Mutations in an antibody Fv modelled against a Cutibacterium avidum beta-ketoacyl synthase

A strand arginine stands out in this site on the beta-ketoacyl synthase of Cutibacterium avidum, where the starting antibody meets it with both a backbone hydrogen bond and an aromatic ring. All structures and binding outcomes here come from computation, and none from measurement.

Target sequence, possibly a single domain: MVMTVRARGSKASWKVLAGDQIIGRLDRWITARGMRFYSAIAYHPTTGTPIRLEASSDMSERIELILRAWHDPESYTPHSPW

Starting Fv: VH: EVKLQQSGAELVKPGASVKLSCTASGFTSTQSIEHWVKQRPGQGLEWIGRIYLSNGNIKYDPKFQGKATITVDMYSNIAYLRLTSLTSEDTAVYYCGRQDLVDDDFLWGAGTTVTVSS VL: DIELTQSPSSVPVTLGESVSISCRSSTSDPILASNLFIYWFLQRPGQSPQLLIYYNSNRASGVSDRFSGSGSGTDFTLRISRVEAGDFGVYYCLQLSVTPYTFGSGTKLEIK

Folding the sequences together gives this model.
Amino acid sequence: MVMTVRARGSKASWKVLAGDQIIGRLDRWITARGMRFYSAIAYHPTTGTPIRLEASSDMSERIELILRAWHDPESYTPHSPW
Amino acid sequence: EVKLQQSGAELVKPGASVKLSCTASGFTSTQSIEHWVKQRPGQGLEWIGRIYLSNGNIKYDPKFQGKATITVDMYSNIAYLRLTSLTSEDTAVYYCGRQDLVDDDFLWGAGTTVTVSS
Amino acid sequence: DIELTQSPSSVPVTLGESVSISCRSSTSDPILASNLFIYWFLQRPGQSPQLLIYYNSNRASGVSDRFSGSGSGTDFTLRISRVEAGDFGVYYCLQLSVTPYTFGSGTKLEIK
């Protein structure tokens, strides 16, 4: 099943949607040297619990990672080694 | 205007059951998590459990397993907390809280006082 | 289960001062610790709690910029600049990462 994925929001904060479903969020911040970075959080599809993902300067790559986490959340959910 | 309205105070006898309600108004999305929280007199906050309204997924703190039951009527937008086999340990204020993924808010009801007295 | 220990348990503060409140996680799992999501709430006397900070550092809508959250891993801090009369009450942290979700022990901010 293919779903349209888009980001909707302000210049510095977006909700990431698959169809009408919010699946994550992005927050942009700018380093002292003017580099743009995006913090990424995916929402767990069953529990709504946020899953922290690595930040990156590539917004589109972060959107794709959020979508991957939404489809396979157990691969991205932190686990105790115990 | 969004708000959570909780049912009125309950005075009940040990061994009885009680069903508390939390009515949500002004919310437009099922992408929210409804929490229940206990606060005994003069004490801190204690998480009971939550339901993810998008799919009905429920989790409880193991301490409340068998004591508490969370349900929601999605047509009326009313969440419920049922407490069974009441003892003096259950005397507390019970809050509902709603964590909204759309606007990132976490709203609290005013609380319902349950007093268990013989 | 993750235990959140707040310090100090009580702090007397003069109006206009700044104060910091600590929330520390008991988890020994470094992977879990690096992924905690902390909320901060204020419960004023006789009232229900009010959200101040979500996801460690994001200020809730309508909350004064005198409040800021920071931290990662096992240590999180709420800072309150220029304390006002409406800031007195009990502050709670909450972790919403792993069930059972757990509140911190609480920090009472009171007039010196």

HC and LC mark the antibody's heavy and light chains, each numbered sequentially, and residues without either label belong to the target. The arginine is R52. Each trial mutates the parent, the best design up to that point, and is compared with it.

Trial 1. Think of HC R50D, in CDR-H2, as a predicted upgrade to binding. The arginine only grazes T47 and the aspartate makes no lasting contact, so contacts do not explain the gain. Less positive charge may suit a site bearing K15, R25 and R52. The variant becomes the parent.

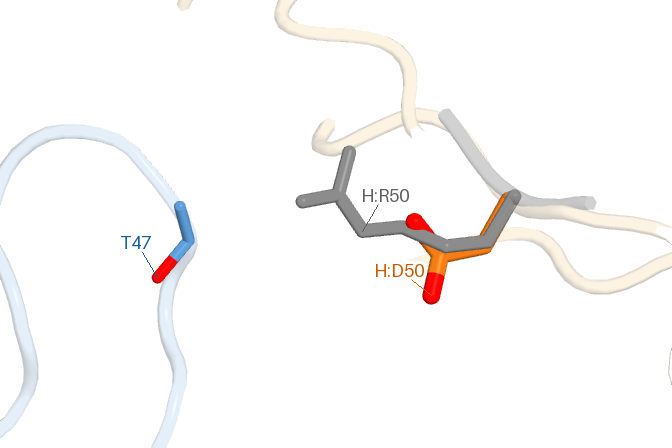
HC R50D near T47, with the old side chain gray, the new one orange and target residues blue. These views use one predicted model apiece and draw its polar contacts as dashes; the text follows the consensus of the predictions, so the two can differ.

Trial 2. The interface after LC N35Y and LC Y55N is predicted to be far less stable. In the parent, the CDR-L1 asparagine rests against P78, and the CDR-L2 tyrosine covers R25, I41 and P50. The variant cannot be placed reliably on the target. Losing that broad ring or crowding the P78 loop could be responsible, and neither mutation is kept.

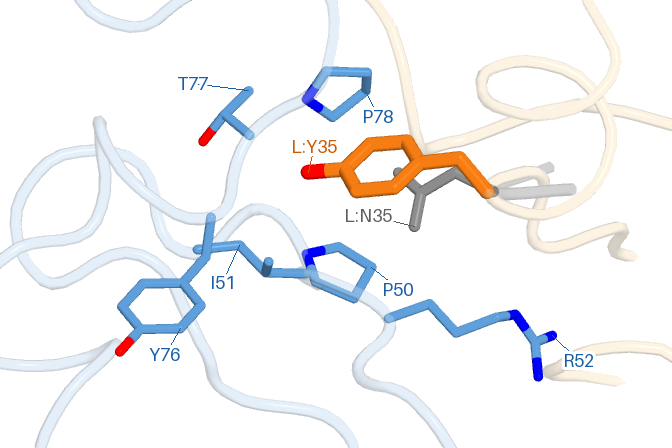
LC N35Y with target residues P50 to R52 and Y76 to P78.

Trial 3. For HC L101N with LC S97R, the takeaway is that predicted binding deteriorates. In CDR-H3, asparagine preserves leucine's backbone hydrogen bond to K15 and its contact with Y43, and adds a bond to the G48 backbone. In CDR-L3, arginine brushes T77, P78 and H79, where serine had no steady partner. The cost may lie in burying a polar group or in adding positive charge. The parent stays.

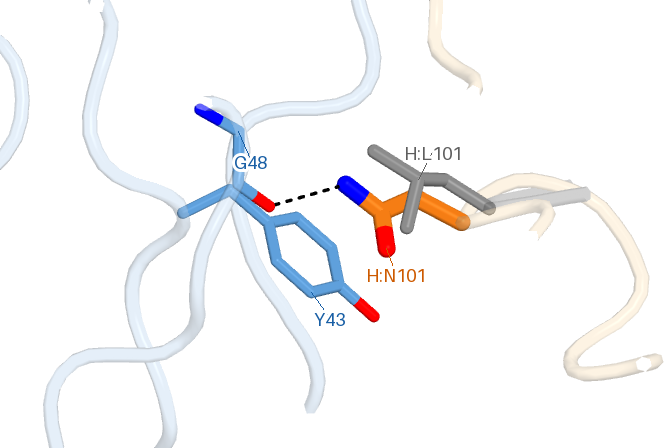
HC L101N beside Y43 and G48.

Trial 4. LC L36R, in CDR-L1, is probably a much worse binder, by prediction. The leucine lies at the edge of R52, while the arginine variant has no dependable modelled position. A long, charged side chain may be hard to accommodate so near R25 and R52. Leucine is retained.

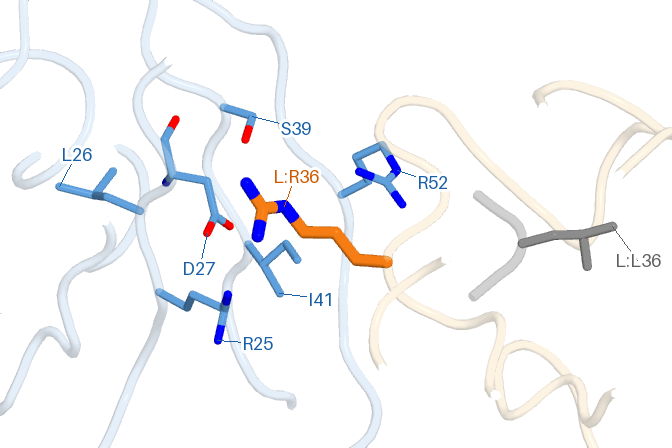
LC L36R, overlaid on the parent's pose, among R25, D27, I41 and R52.

Trial 5. The variant carrying HC I33F and LC N56D, set against the parent, is a stronger binder in the model. In CDR-H1, phenylalanine extends isoleucine's contact with G48 to T47. In CDR-L2, aspartate turns a glancing contact with R52 into a salt bridge. Elsewhere, LC D29 gains a hydrogen bond to S80 and HC N57 leaves T46. Added surface and complementary charge could both contribute, and the pair is carried forward.

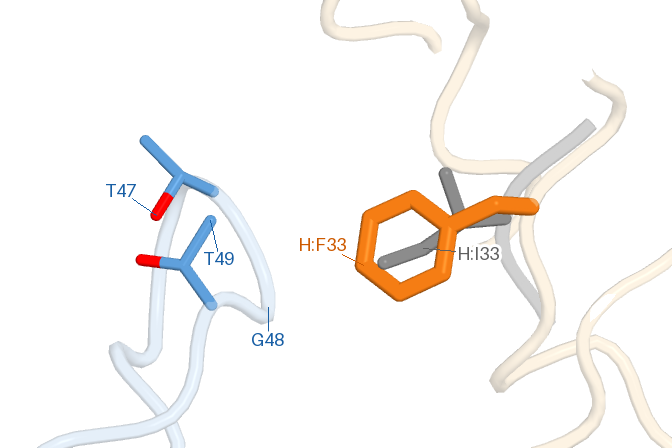
HC I33F against T47, G48 and T49.

Trial 6. LC D29W leaves the predicted hold on the target about as it was. The CDR-L1 aspartate touches and hydrogen-bonds to S80, whereas tryptophan lies against P81 and W82. One contact with the end of the target chain seems worth about as much as the other. The parent is unchanged.

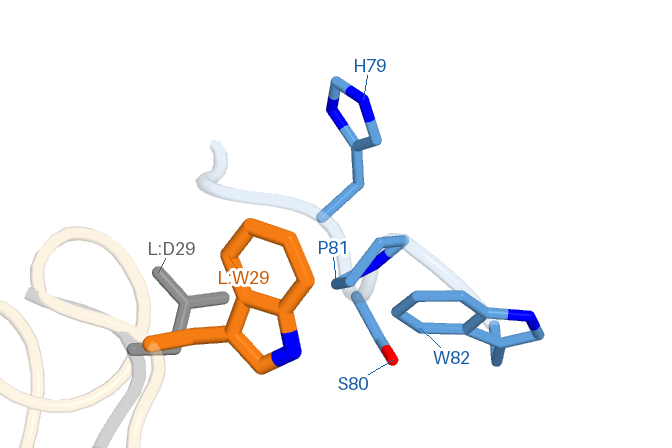
LC D29W alongside target residues H79 to W82.

Trial 7. LC Y101S, in CDR-L3, can be regarded as a neutral mutation for predicted binding. The tyrosine only skims T49, and serine has no steady contact. The bond from LC D29 to S80 also lapses, which suggests that neither interaction bears much load. The mutation is not adopted.

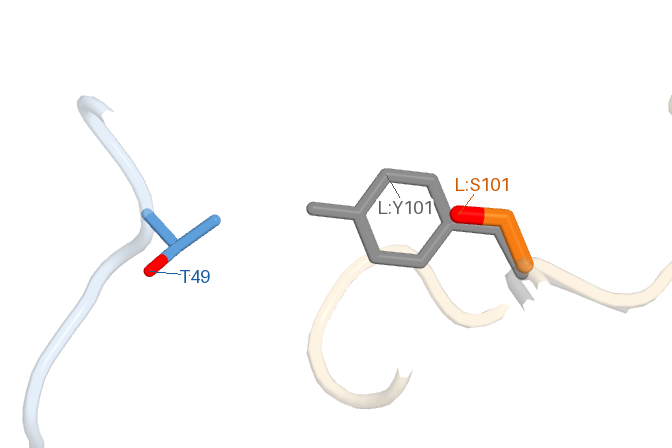
LC Y101S near T49.

Trial 8. After HC Y52N, the modelled interface is plausibly less stable. The CDR-H2 tyrosine lies across T46, T47 and G48, while asparagine offers a hydrogen bond to the T46 backbone. HC Q31 gains bonds to Q21 and the D20 backbone, and HC N57 returns to T46, yet these apparently cannot replace a ring spread over the turn. Tyrosine stays.

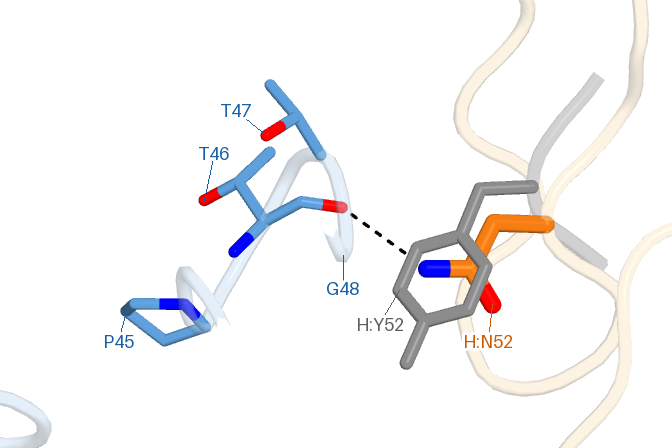
HC Y52N at the turn from P45 to G48.

Trial 9. With LC L36D and LC Y54G, computed binding deteriorates. Leucine's backbone hydrogen bond to R52 gives way to a salt bridge, but the aspartate also sits close to the like charge of D27. Glycine removes a framework ring that lightly touches R25. The antibody shifts, gaining contacts through HC N57 and HC K59 while parting HC L101 from K15, LC D29 from S80 and LC I31 from P78. With both acidic and basic neighbours, LC position 36 may suit neither charge, though the glycine could also be the cause. Both mutations are dropped.

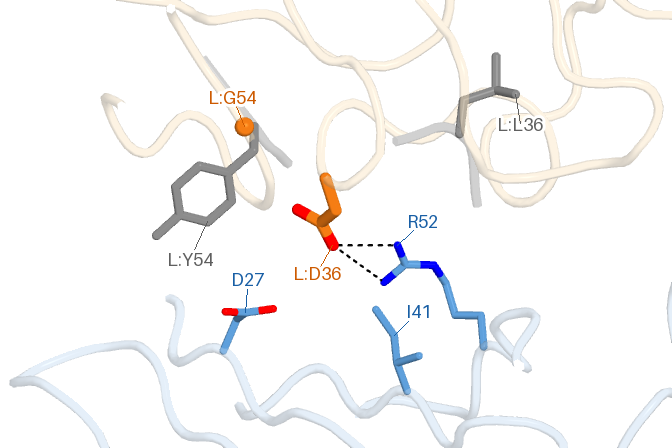
LC L36D and LC Y54G near D27, I41 and R52, with the parent overlaid on the variant's pose.

Trial 10. The prediction for LC F37D, in CDR-L1, is a far worse binder. Phenylalanine nestles against I41, P50 and R52, whereas aspartate forms salt bridges with R25 and R52. The antibody moves and picks up contacts at T46, T47 and R52, but HC D104 loses R25, LC D29 loses S80 and LC I31 loses P78. Charge pairing appears a poor substitute for covering this nonpolar patch. Phenylalanine is retained.

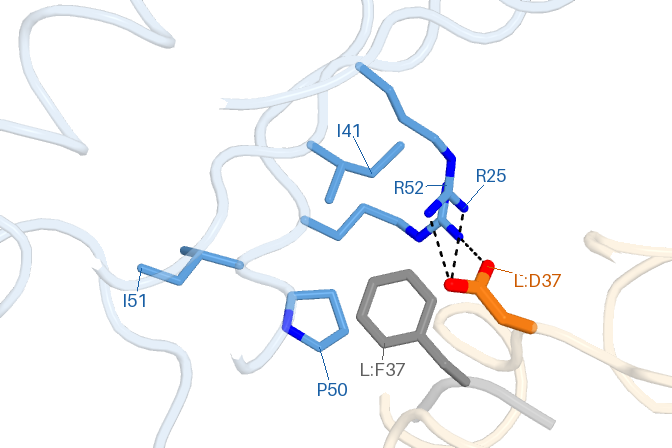
LC F37D among R25, I41, P50, I51 and R52.

Trial 11. Compared with the parent, the variant with HC Q31M and HC N55V is expected to bind much more weakly. In CDR-H1, methionine still touches I22 but lacks glutamine's contact with Q21 and its hydrogen bond to the I22 backbone. In CDR-H2, valine leans on T46 where asparagine bonds to its backbone. The LC D29 bond to S80 also goes. Exposed target backbone probably favors polar partners, although the two mutations cannot be weighed separately. Neither is kept.

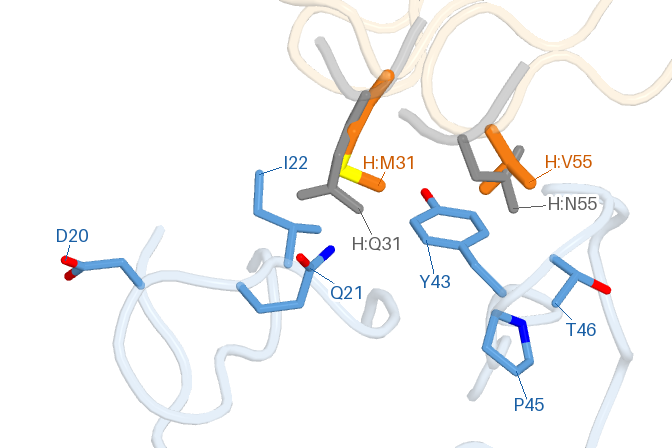
HC Q31M and HC N55V with D20, Q21, I22, Y43, P45 and T46.

Trial 12. LC S34R and LC Y54F leave the predicted hold on the target tighter. In CDR-L1, arginine makes the same backbone hydrogen bond to R52 as serine. The framework phenylalanine settles against R25, which tyrosine only grazes. LC N58 also gains a hydrogen bond to R25, and HC L101 reaches G48. A closer fit around R25 is a plausible explanation, but neither mutation is tested alone. Both enter the parent.

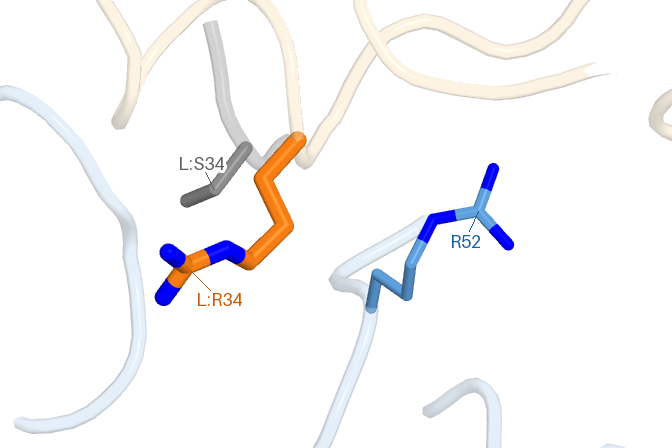
LC S34R beside R52.

Trial 13. Think of LC S97G, in CDR-L3, as neutral for computed binding. Neither serine nor glycine engages the target steadily. HC N57 gains contact with T47 as HC L101 loses G48, with no evident net effect. The parent stands.

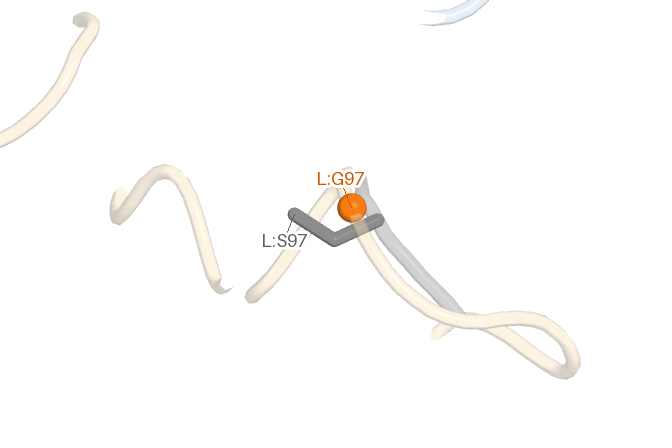
LC S97G, with no target residue near enough to be drawn.

Trial 14. The predicted interface after LC V98Y is about as stable as before. The CDR-L3 valine has no steady contact, and tyrosine just reaches P78, while HC L101 loses G48. The ring seems too peripheral to matter, and valine stays.

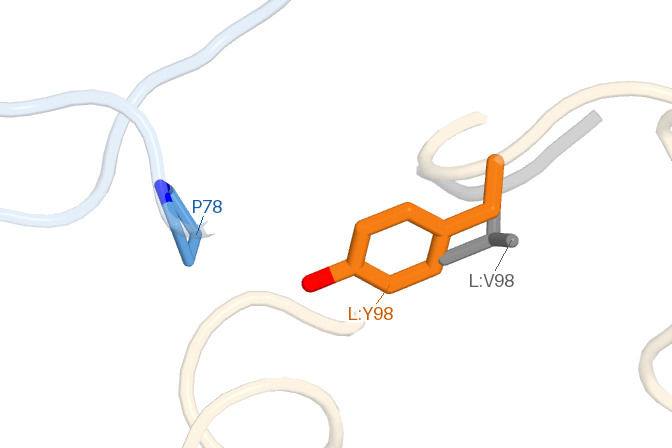
LC V98Y near P78.

Trial 15. For HC D104W, in CDR-H3, the takeaway is that predicted binding improves. Aspartate forms salt bridges with K15 and R25. Tryptophan instead fits against A7, K15, I22 and R25 and hydrogen-bonds to Y43. HC D103 takes over the salt bridge with K15 and HC V102 meets I22, while HC F33 loses T47 and HC L101 loses its bond to K15. The indole probably benefits from covering the nonpolar stems of the basic residues while a neighbour supplies the charge. The mutation is kept.

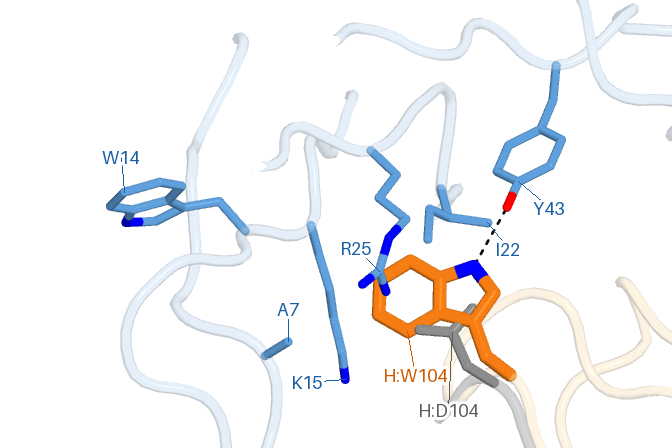
HC D104W among A7, W14, K15, I22, R25 and Y43.

The best design overall carries HC I33F, R50D and D104W with LC S34R, Y54F and N56D. Its interface is modelled with confidence, and it is predicted to bind far better than the starting Fv.

Final Fv: VH: EVKLQQSGAELVKPGASVKLSCTASGFTSTQSFEHWVKQRPGQGLEWIGDIYLSNGNIKYDPKFQGKATITVDMYSNIAYLRLTSLTSEDTAVYYCGRQDLVDWDFLWGAGTTVTVSS VL: DIELTQSPSSVPVTLGESVSISCRSSTSDPILARNLFIYWFLQRPGQSPQLLIFYDSNRASGVSDRFSGSGSGTDFTLRISRVEAGDFGVYYCLQLSVTPYTFGSGTKLEIK

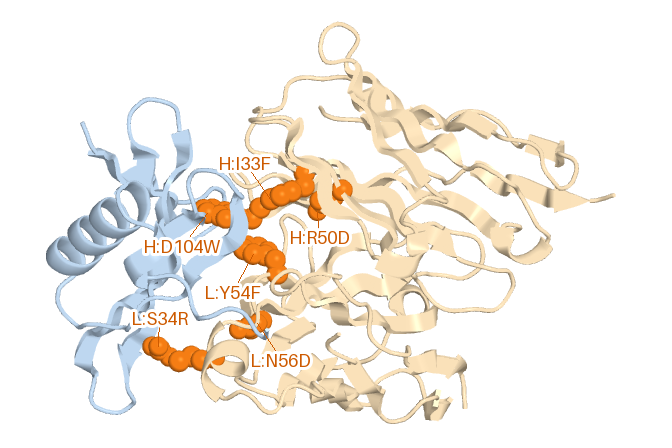
The final complex, with the target pale blue, the antibody pale orange and the mutated side chains as orange spheres.

The predictions favor aromatic cover on this target: HC W104 between K15, I22 and R25, HC Y52 over the T46 to G48 turn, and LC F37 on I41, P50 and R52. HC F33, LC F54 and LC Y55 fit the same pattern, though their evidence comes from paired mutations. Polar amides at HC positions 31 and 55 appear to suit the backbone of I22 and T46. Acidic side chains seem best placed beside the rings, with HC D103 meeting K15 and LC D56 meeting R52, and aspartate is preferred to arginine at HC position 50.

The models argue against exchanging the central rings for small polar residues, even when new hydrogen bonds or salt bridges result, and against charge at LC position 36, especially arginine. The substitutions tried singly at LC positions 29, 97, 98 and 101 make little predicted difference.